Interviewer: An arginine juts from a helix of our target, a YciI family protein from Niveibacterium, and meets an aspartate, a tryptophan and a phenylalanine on a nanobody binder.

The target is: MFLILLDYVAPAAEIDRHVEAHRRHLAEQYAAGRLLLSGPQVPREGGVIIACVRAREEVEAVMLRDPFVVADVVRYRVIEFVARASHPALGSFIEAPTV

The starting nanobody is: QVQLQESGGGLVQPGGSLRLSCAASGFTFSDYTDSWVRQAPGEGREWVSDIRGSSGSSFYADSVKGRFTIARDNVKNTLYLLMDSLKSDDTAVYYCARMVLERRGSVEYATIHWGQGTQVTVSS

In silico complex, binder last:
Amino acid sequence: MFLILLDYVAPAAEIDRHVEAHRRHLAEQYAAGRLLLSGPQVPREGGVIIACVRAREEVEAVMLRDPFVVADVVRYRVIEFVARASHPALGSFIEAPTV
Amino acid sequence: QVQLQESGGGLVQPGGSLRLSCAASGFTFSDYTDSWVRQAPGEGREWVSDIRGSSGSSFYADSVKGRFTIARDNVKNTLYLLMDSLKSDDTAVYYCARMVLERRGSVEYATIHWGQGTQVTVSS
């Protein structure tokens, strides 16, 4: 699984011009089964996305098509991690590691 | 010094065709994801197409699907966009972009390199 961190690199007014398009992009990625959850950071300095895909190439699709990236108003950081435990309601989206 | 340099833009009639090129230089390796993005007058930037480095799979925005073709020549280090059946709505500056993932410990940083753009004008 992947933790994706968006860091804002433009003023809030510039970010706000792209928020609606960004949300539509995320809706498409959720419909494609790539995302588990997402939201703004607190304080609002960026965003957080948890991707439930196996291949880094799928994470690239999420990043490259994001209107924030297209507008050059964010930078992305990516951490791959292993989901060892989850809420039972999320089990079908998450493959637990085995020995 | 990495660079992306677009070319092949111009003035074309509706229904016409163009081939855009993006020459990449200074990149040291490997499997990149490359994309085309466009910006119409008075509009925000719009993702058009991308091509995956490892698989070579191609993807398109609905507005261009069936009319545009993305291709990459890894020997020449050149990205292409074949544009057929052009419409006035396709008038824009077209940019190529290359995503590079750089690992620092357990974190990968995404850096996107942009070209300068090439103008495409579809005029009736």
């Amino acid at each position: 699984m992947f933790l994706i961190l968006l860091d804002y690199v433009a003023p809030a007014a510039e970010i706000d011009r792209h928020v609606e398009a960004h949300r539509r992009h995320l809706a498409e990625q959720y419909a494609a089964g790539r995302l588990l959850l997402s939201g703004p950071q607190v304080p609002r300095e960026g965003g957080v996305i948890i991707a439930c895909v196996r291949a880094r190439e799928e994470v690239e699709a999420v990043m490259l098509r994001d209107p924030f990236v297209v507008a050059d108003v964010v930078r992305y950081r990516v951490i791959e991690f292993v989901a060892r435990a989850s809420h039972p309601a999320l089990g079908s989206f998450i493959e637990a590691p085995t020995v | 010094q990495v660079q992306l340099q677009e070319s092949g833009g111009g003035l074309v009639q509706p229904g016409g065709s163009l081939r855009l090129s993006c020459a990449a230089s200074g990149f040291t390796f490997s499997d990149y994801t490359d994309s085309w993005v466009r910006q119409a007058p008075g509009e925000g930037r719009e993702w058009v197409s991308d091509i995956r480095g490892s698989s070579g799979s191609s993807f398109y925005a609905d507005s261009v699907k069936g009319r545009f073709t993305i291709a990459r020549d890894n020997v020449k280090n050149t990205l292409y966009l074949l544009m057929d059946s052009l419409k006035s709505d396709d008038t824009a500056v077209y940019y190529c972009a290359r995503m590079v993932l750089e690992r620092r410990g357990s974190v990968e940083y995404a850096t996107i390199h942009w070209g300068q753009g090439t103008q495409v004008t579809v005029s009736s």

How do they fit together?

Designer: That arginine is target Arg65, salt-bridged to binder Asp50. The binder's CDR3 loop pairs with a target strand at Tyr76 and Val78, while its framework covers target Val70. Numbering is sequential along each chain, not by an antibody scheme. Every structure and outcome here is computed rather than measured.

Interviewer: Would Ser106Thr/Val107Ile, in CDR3, be a gain or a loss for binding?

Designer: A predicted loss. Isoleucine rests against target Arg77 and Ile79 as valine does, while threonine loses serine's faint touch on Val78 and Ile79. These small differences don't explain the decline.

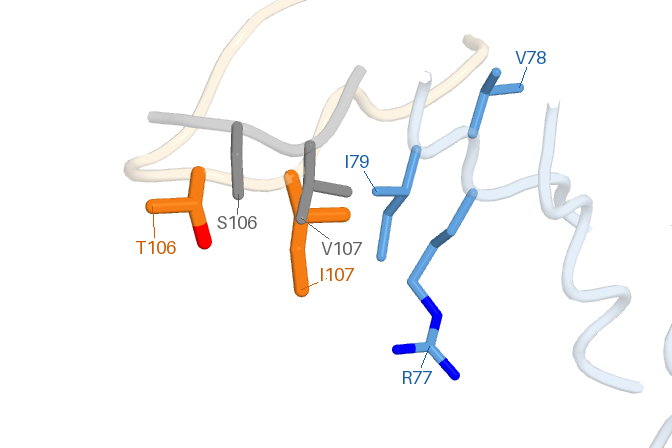
Ser106Thr/Val107Ile beside target Arg77, Val78 and Ile79, with old side chains gray, new ones orange and target residues blue. Each close-up shows one of several predicted models, with close polar atoms joined by dashes; the text counts only contacts that most of the models share.

Interviewer: Does Glu108Tyr, further along CDR3, impair binding?

Designer: No, predicted binding is left intact. The salt bridge to target Arg56 becomes a hydrogen bond, and the backbone bond to Val78 stays. Binder Arg103 also no longer sits near Arg56, which may offset the lost attraction. The starting design remains the current lead.

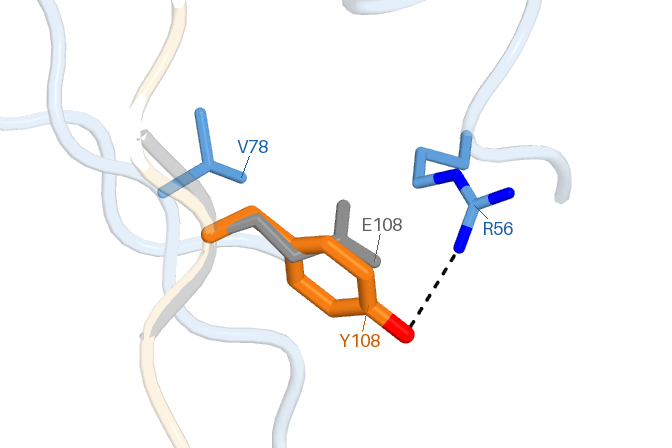
Glu108Tyr with target Arg56 and Val78.

Interviewer: Would Phe59Glu/Ala110Lys be worth keeping?

Designer: No, predicted binding declines sharply. In the current lead, CDR2's Phe59 lies against target Arg65, and CDR3's Ala110 touches Met63 and bonds to the Tyr76 backbone. The variant cannot be placed reliably, so the cost of putting charges at these nonpolar positions is only a guess at the cause.

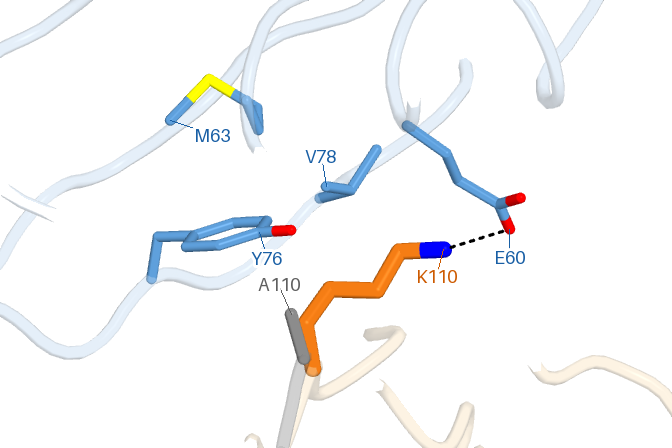
Ala110Lys with target Glu60, Met63, Tyr76 and Val78.

Interviewer: Is the effect of Ser55Lys/Glu108Trp on affinity positive, negative or null?

Designer: Null, as modelled, so neither is kept. CDR2's Ser55 grazes target Glu57, and lysine finds no lasting partner. Tryptophan gives up target Arg56 but retains the backbone bond to Val78, suggesting that the salt bridge is dispensable.

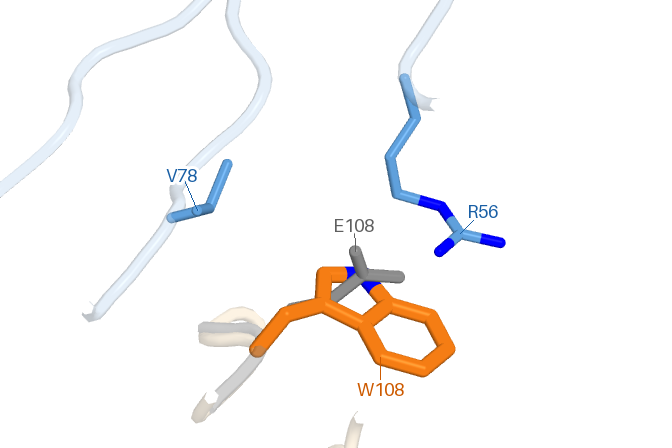
Glu108Trp with target Arg56 and Val78.

Interviewer: How does Glu108Tyr/Ala110Tyr bind compared with the current lead?

Designer: More tightly, by prediction, and it becomes the current lead. Tyr110 keeps alanine's contacts, adds hydrogen bonds to target Arg56 and Glu60, and nestles against Glu60 and Val78. Tyr108 trades its salt bridge for a seat against Arg56 and Val78. Since Glu108Tyr alone is neutral, Tyr110 probably drives the gain, though the rings may cooperate.

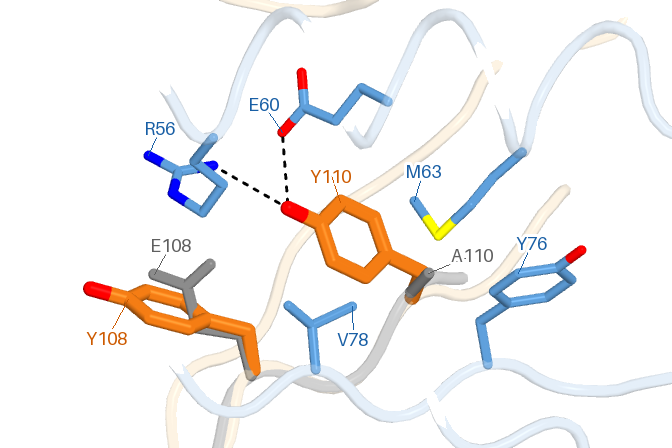
Glu108Tyr/Ala110Tyr with target Arg56, Glu60, Met63, Tyr76 and Val78.

Interviewer: Does Tyr108Asp/Tyr109Gln hurt binding?

Designer: Yes, it is predicted to. Aspartate restores a salt bridge to target Arg56, and glutamine still meets Arg77. Lost aromatic surface along the strand may outweigh the charge pair, but neither mutation is isolated.

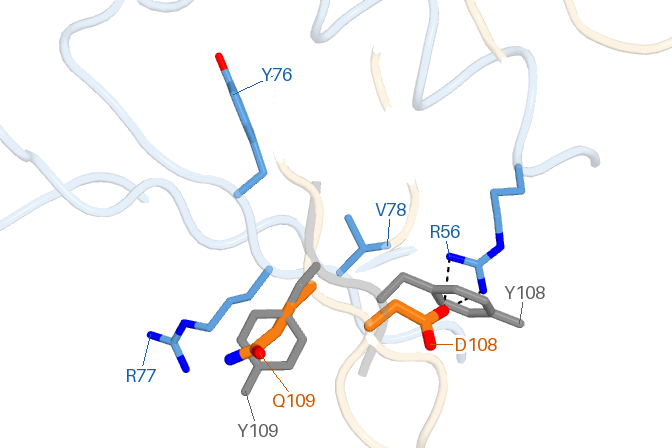
Tyr108Asp/Tyr109Gln with target Arg56, Arg77 and Val78.

Interviewer: Would Met99Arg/Ser106Ile/Val107Phe, all in CDR3, be a gain or a loss?

Designer: A large predicted loss. Arg99 adds a salt bridge to target Glu60, and the other two positions keep their partners. Elsewhere, binder Arg52 loses its hydrogen bond to the target's Glu57 backbone. The contacts don't account for so steep a drop.

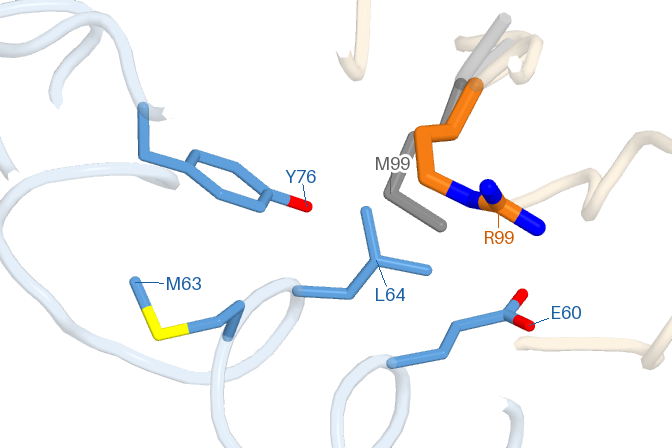
Met99Arg with target Glu60, Met63, Leu64 and Tyr76.

Interviewer: Does Arg52Tyr/Tyr108Phe/Tyr109Leu impair binding?

Designer: Yes, modelled binding is impaired. In CDR2, Tyr52 spreads along the target helix but loses the hydrogen bond to Glu57. Phe108 keeps tyrosine's contacts, whereas Leu109 only skims target Arg77. Either loss could contribute.

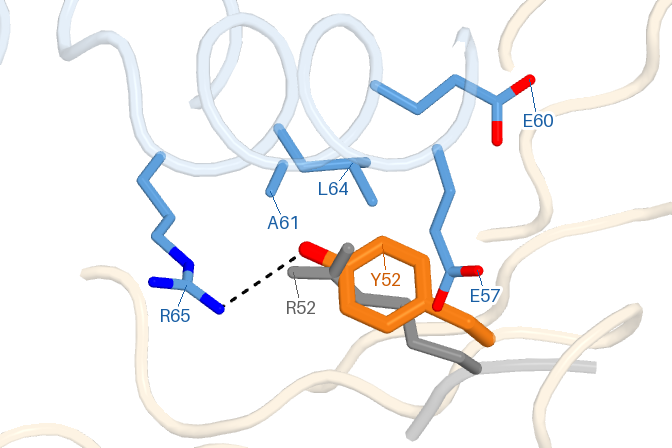
Arg52Tyr with target Glu57, Glu60, Ala61 and Leu64.

Interviewer: Would Asp50Leu/Tyr110Trp be worth adopting?

Designer: No, expected binding falls steeply. Leucine in CDR2 cannot form aspartate's salt bridge with target Arg65. Tryptophan occupies roughly tyrosine's place but loses the hydrogen bonds to target Arg56, Glu60 and the Tyr76 backbone. Greasy bulk seems a poor substitute for this polar pairing.

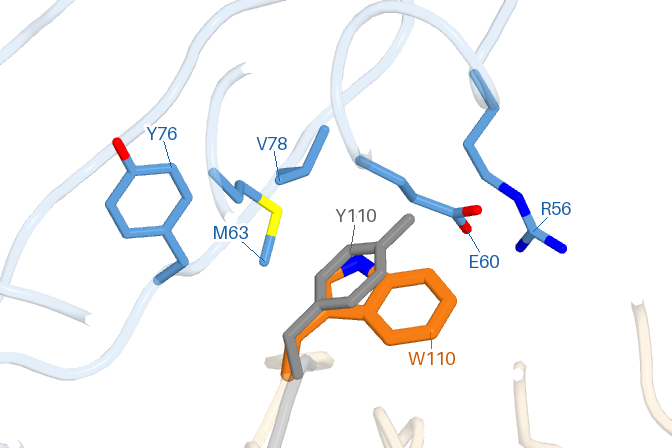
Tyr110Trp with target Arg56, Glu60, Met63, Tyr76 and Val78.

Interviewer: Is Met99His positive, negative or null for affinity?

Designer: Positive in the prediction, so it joins the current lead. Methionine touches target Glu60 and Leu64, and histidine keeps only Leu64. Meanwhile, binder Tyr110 shifts from target Met63 to Tyr76. Histidine may let that ring settle better, but the contacts offer no clear explanation.

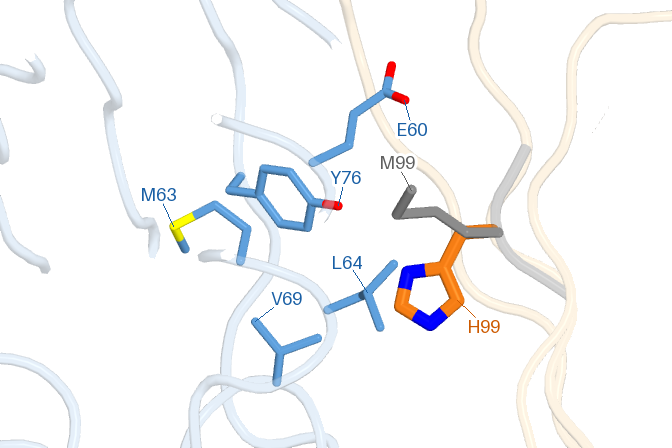
Met99His with target Glu60, Met63, Leu64 and Tyr76.

Interviewer: How does His99Ile/Tyr109Glu/Tyr110Phe compare with the current lead?

Designer: It is predicted to bind far more weakly. Isoleucine still meets target Leu64, but Glu109 hardly reaches Arg77, despite their opposite charges. Phe110 lacks the hydroxyl for bonding to target Arg56 and Glu60, and framework Trp114 loses its hydrogen bond to Asp72. These losses may add up.

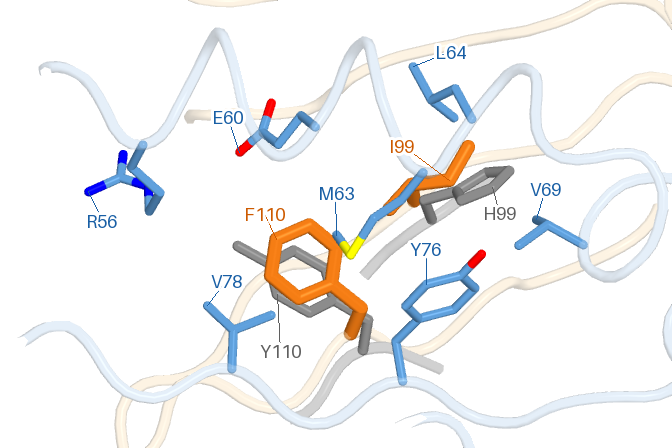
His99Ile/Tyr110Phe with target Arg56, Glu60, Leu64 and Tyr76.

Interviewer: Does Arg52Tyr/Tyr110Val hurt binding?

Designer: Yes, computed binding suffers. Tyr52 exchanges the hydrogen bond to target Glu57 for bonds to Arg65 and the Ala61 backbone. Val110 holds target Tyr76 but no longer reaches Arg56, Glu60 or Val78, which may cost more than Tyr52 offers.

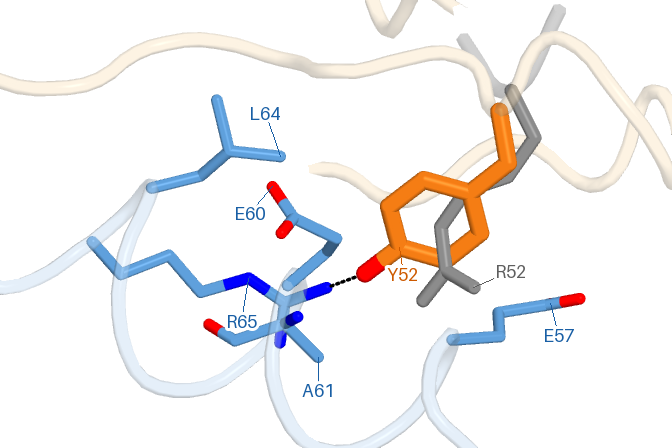
Arg52Tyr with target Glu57, Ala61, Leu64 and Arg65.

Interviewer: Is Arg52Ser/Phe59Asn/Tyr110Arg a gain or a loss?

Designer: A heavy loss, as modelled. Ser52 has no stable partner, although Asn59 still lies against target Arg65. Arg110 touches only target Tyr76 and loses even the backbone bond there, so weakened strand pairing is one plausible cause.

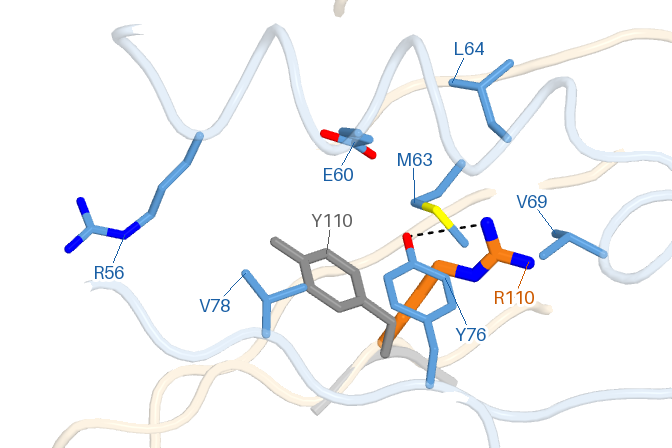
Tyr110Arg with target Arg56, Glu60, Tyr76 and Val78.

Interviewer: Does Tyr110Phe alone impair binding?

Designer: Yes, predicted binding weakens. The residue stays with target Tyr76, but the hydrogen bonds to Arg56 and Glu60 vanish, along with the ring's contact with Glu60 and Val78. Only the hydroxyl is removed, so it appears to anchor the ring against the helix.

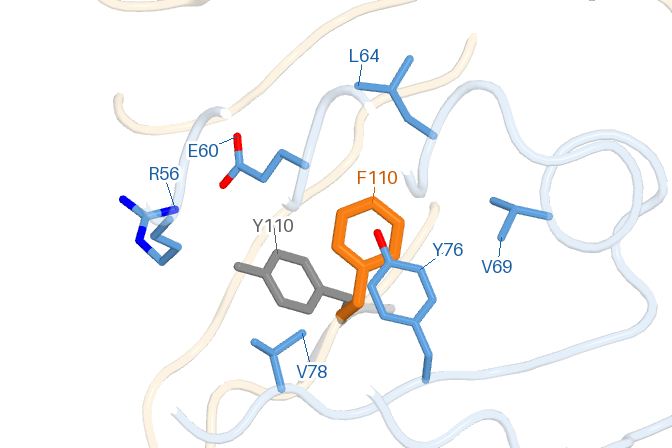
Tyr110Phe with target Arg56, Glu60, Tyr76 and Val78.

Interviewer: Would Thr33Ser, in CDR1, be worth keeping?

Designer: Not especially; predicted binding barely changes, and threonine stays. It brushes target Glu60 and Leu64, whereas serine hydrogen-bonds to Glu60. That bond may do little more than replace one with water.

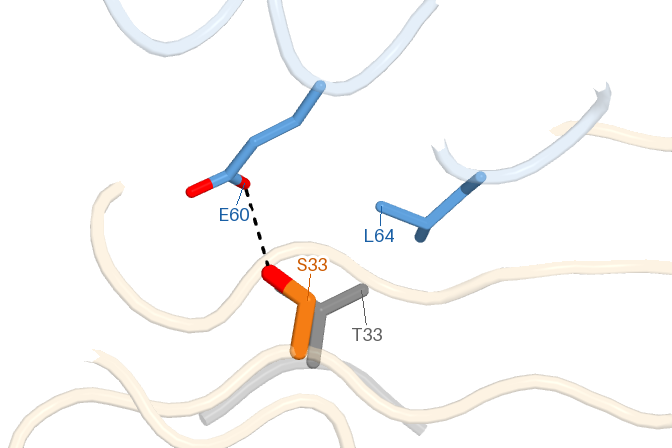
Thr33Ser with target Glu60 and Leu64.

Interviewer: Is the effect of Arg52Lys/Leu101Phe/Glu102Arg positive, negative or null?

Designer: Positive for predicted affinity, and this becomes the current lead. Lys52 swaps the hydrogen bond to target Glu57 for a salt bridge with Glu60, and escapes the like charge of Arg65. In CDR3, Phe101 leans on target Arg56, which leucine only grazes, while position 102 has no consistent partner before or after. Better charge matching and ring contact could both help, but the credit cannot be divided.

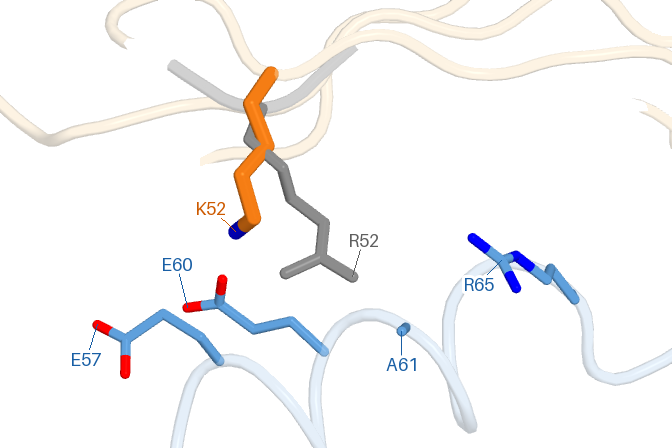
Arg52Lys with target Glu57, Glu60, Ala61 and Arg65.

Interviewer: How does the Asp50Arg variant bind by comparison?

Designer: Much more weakly, the prediction says. Arginine touches target Ala61 and Leu64, but the salt bridge to Arg65 is gone, as is binder Phe59's contact there. Together with the variant carrying Asp50Leu, this suggests that Arg65 needs an acidic partner.

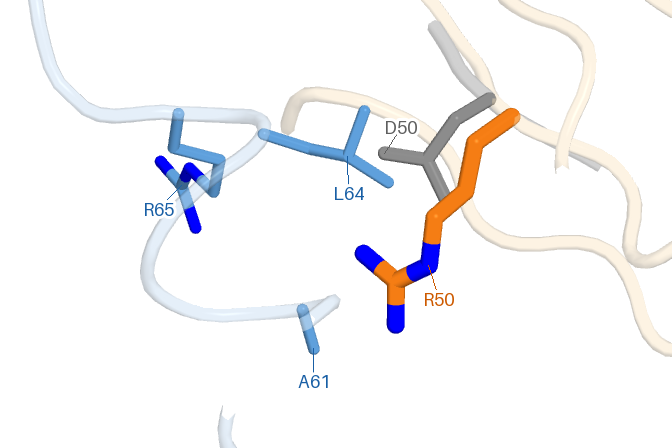
Asp50Arg with target Ala61, Leu64 and Arg65.

Interviewer: Does Tyr109Ala hurt binding?

Designer: Yes, predicted binding is badly hurt. Tyrosine lies against target Arg77, which alanine scarcely reaches. An aromatic ring offers arginine a broad face to rest on, and its absence may also contribute to the declines with glutamine, leucine and glutamate here.

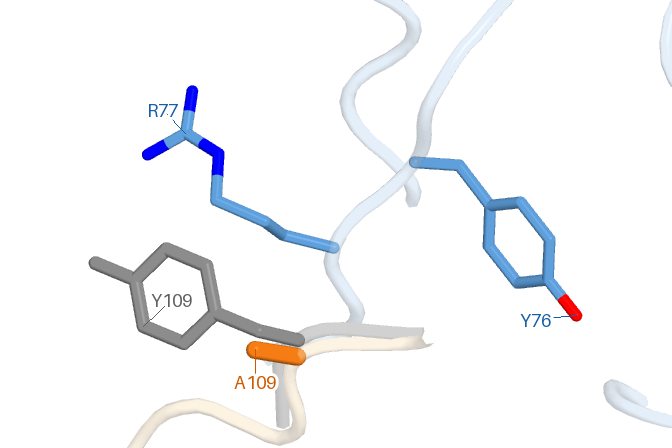
Tyr109Ala with target Tyr76 and Arg77.

Interviewer: Would Tyr110Ala be a gain or a loss?

Designer: A computed loss. Returning to alanine preserves the backbone bond to target Tyr76 but gives up Arg56, Glu60 and Val78. Binder Phe101 also slips off Arg56. This supports the idea that tyrosine helps by spanning the target's strand and helix.

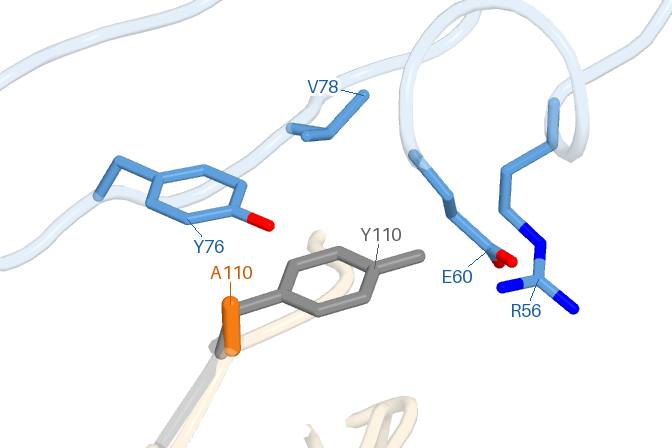
Tyr110Ala with target Arg56, Glu60, Tyr76 and Val78.

Interviewer: Which design comes out best overall?

Designer: The one carrying Arg52Lys/Met99His/Leu101Phe/Glu102Arg/Glu108Tyr/Ala110Tyr. It is predicted to bind far better than the start, with a confidently modelled interface.

Its sequence is: QVQLQESGGGLVQPGGSLRLSCAASGFTFSDYTDSWVRQAPGEGREWVSDIKGSSGSSFYADSVKGRFTIARDNVKNTLYLLMDSLKSDDTAVYYCARHVFRRRGSVYYYTIHWGQGTQVTVSS

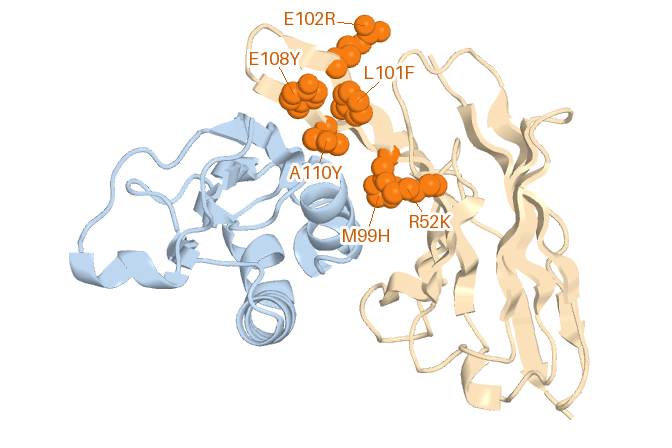
The whole final complex, with the target pale blue, the binder pale orange and side chains that differ from the start as orange spheres.

Interviewer: So what does this target want from a binder?

Designer: The predictions favor a CDR3 whose backbone pairs with target Tyr76 and Val78, with binder Tyr109 against Arg77 and Tyr110 extending its hydroxyl to Arg56 and Glu60. On the helix, they favor binder Asp50 opposite Arg65, and histidine over methionine at 99, beside Leu64. Binder Lys52 near Glu60 and Phe101 on Arg56 are supported only as a group with Arg102. Framework Val37, Arg45 and Trp114 cover target Val70, though no variant probes them.

Binder position 108 tolerates glutamate, tyrosine or tryptophan, and 33 accepts serine. The predictions argue against reversing the charge at 50, removing the ring at 109, or replacing the tyrosine at 110, even with phenylalanine.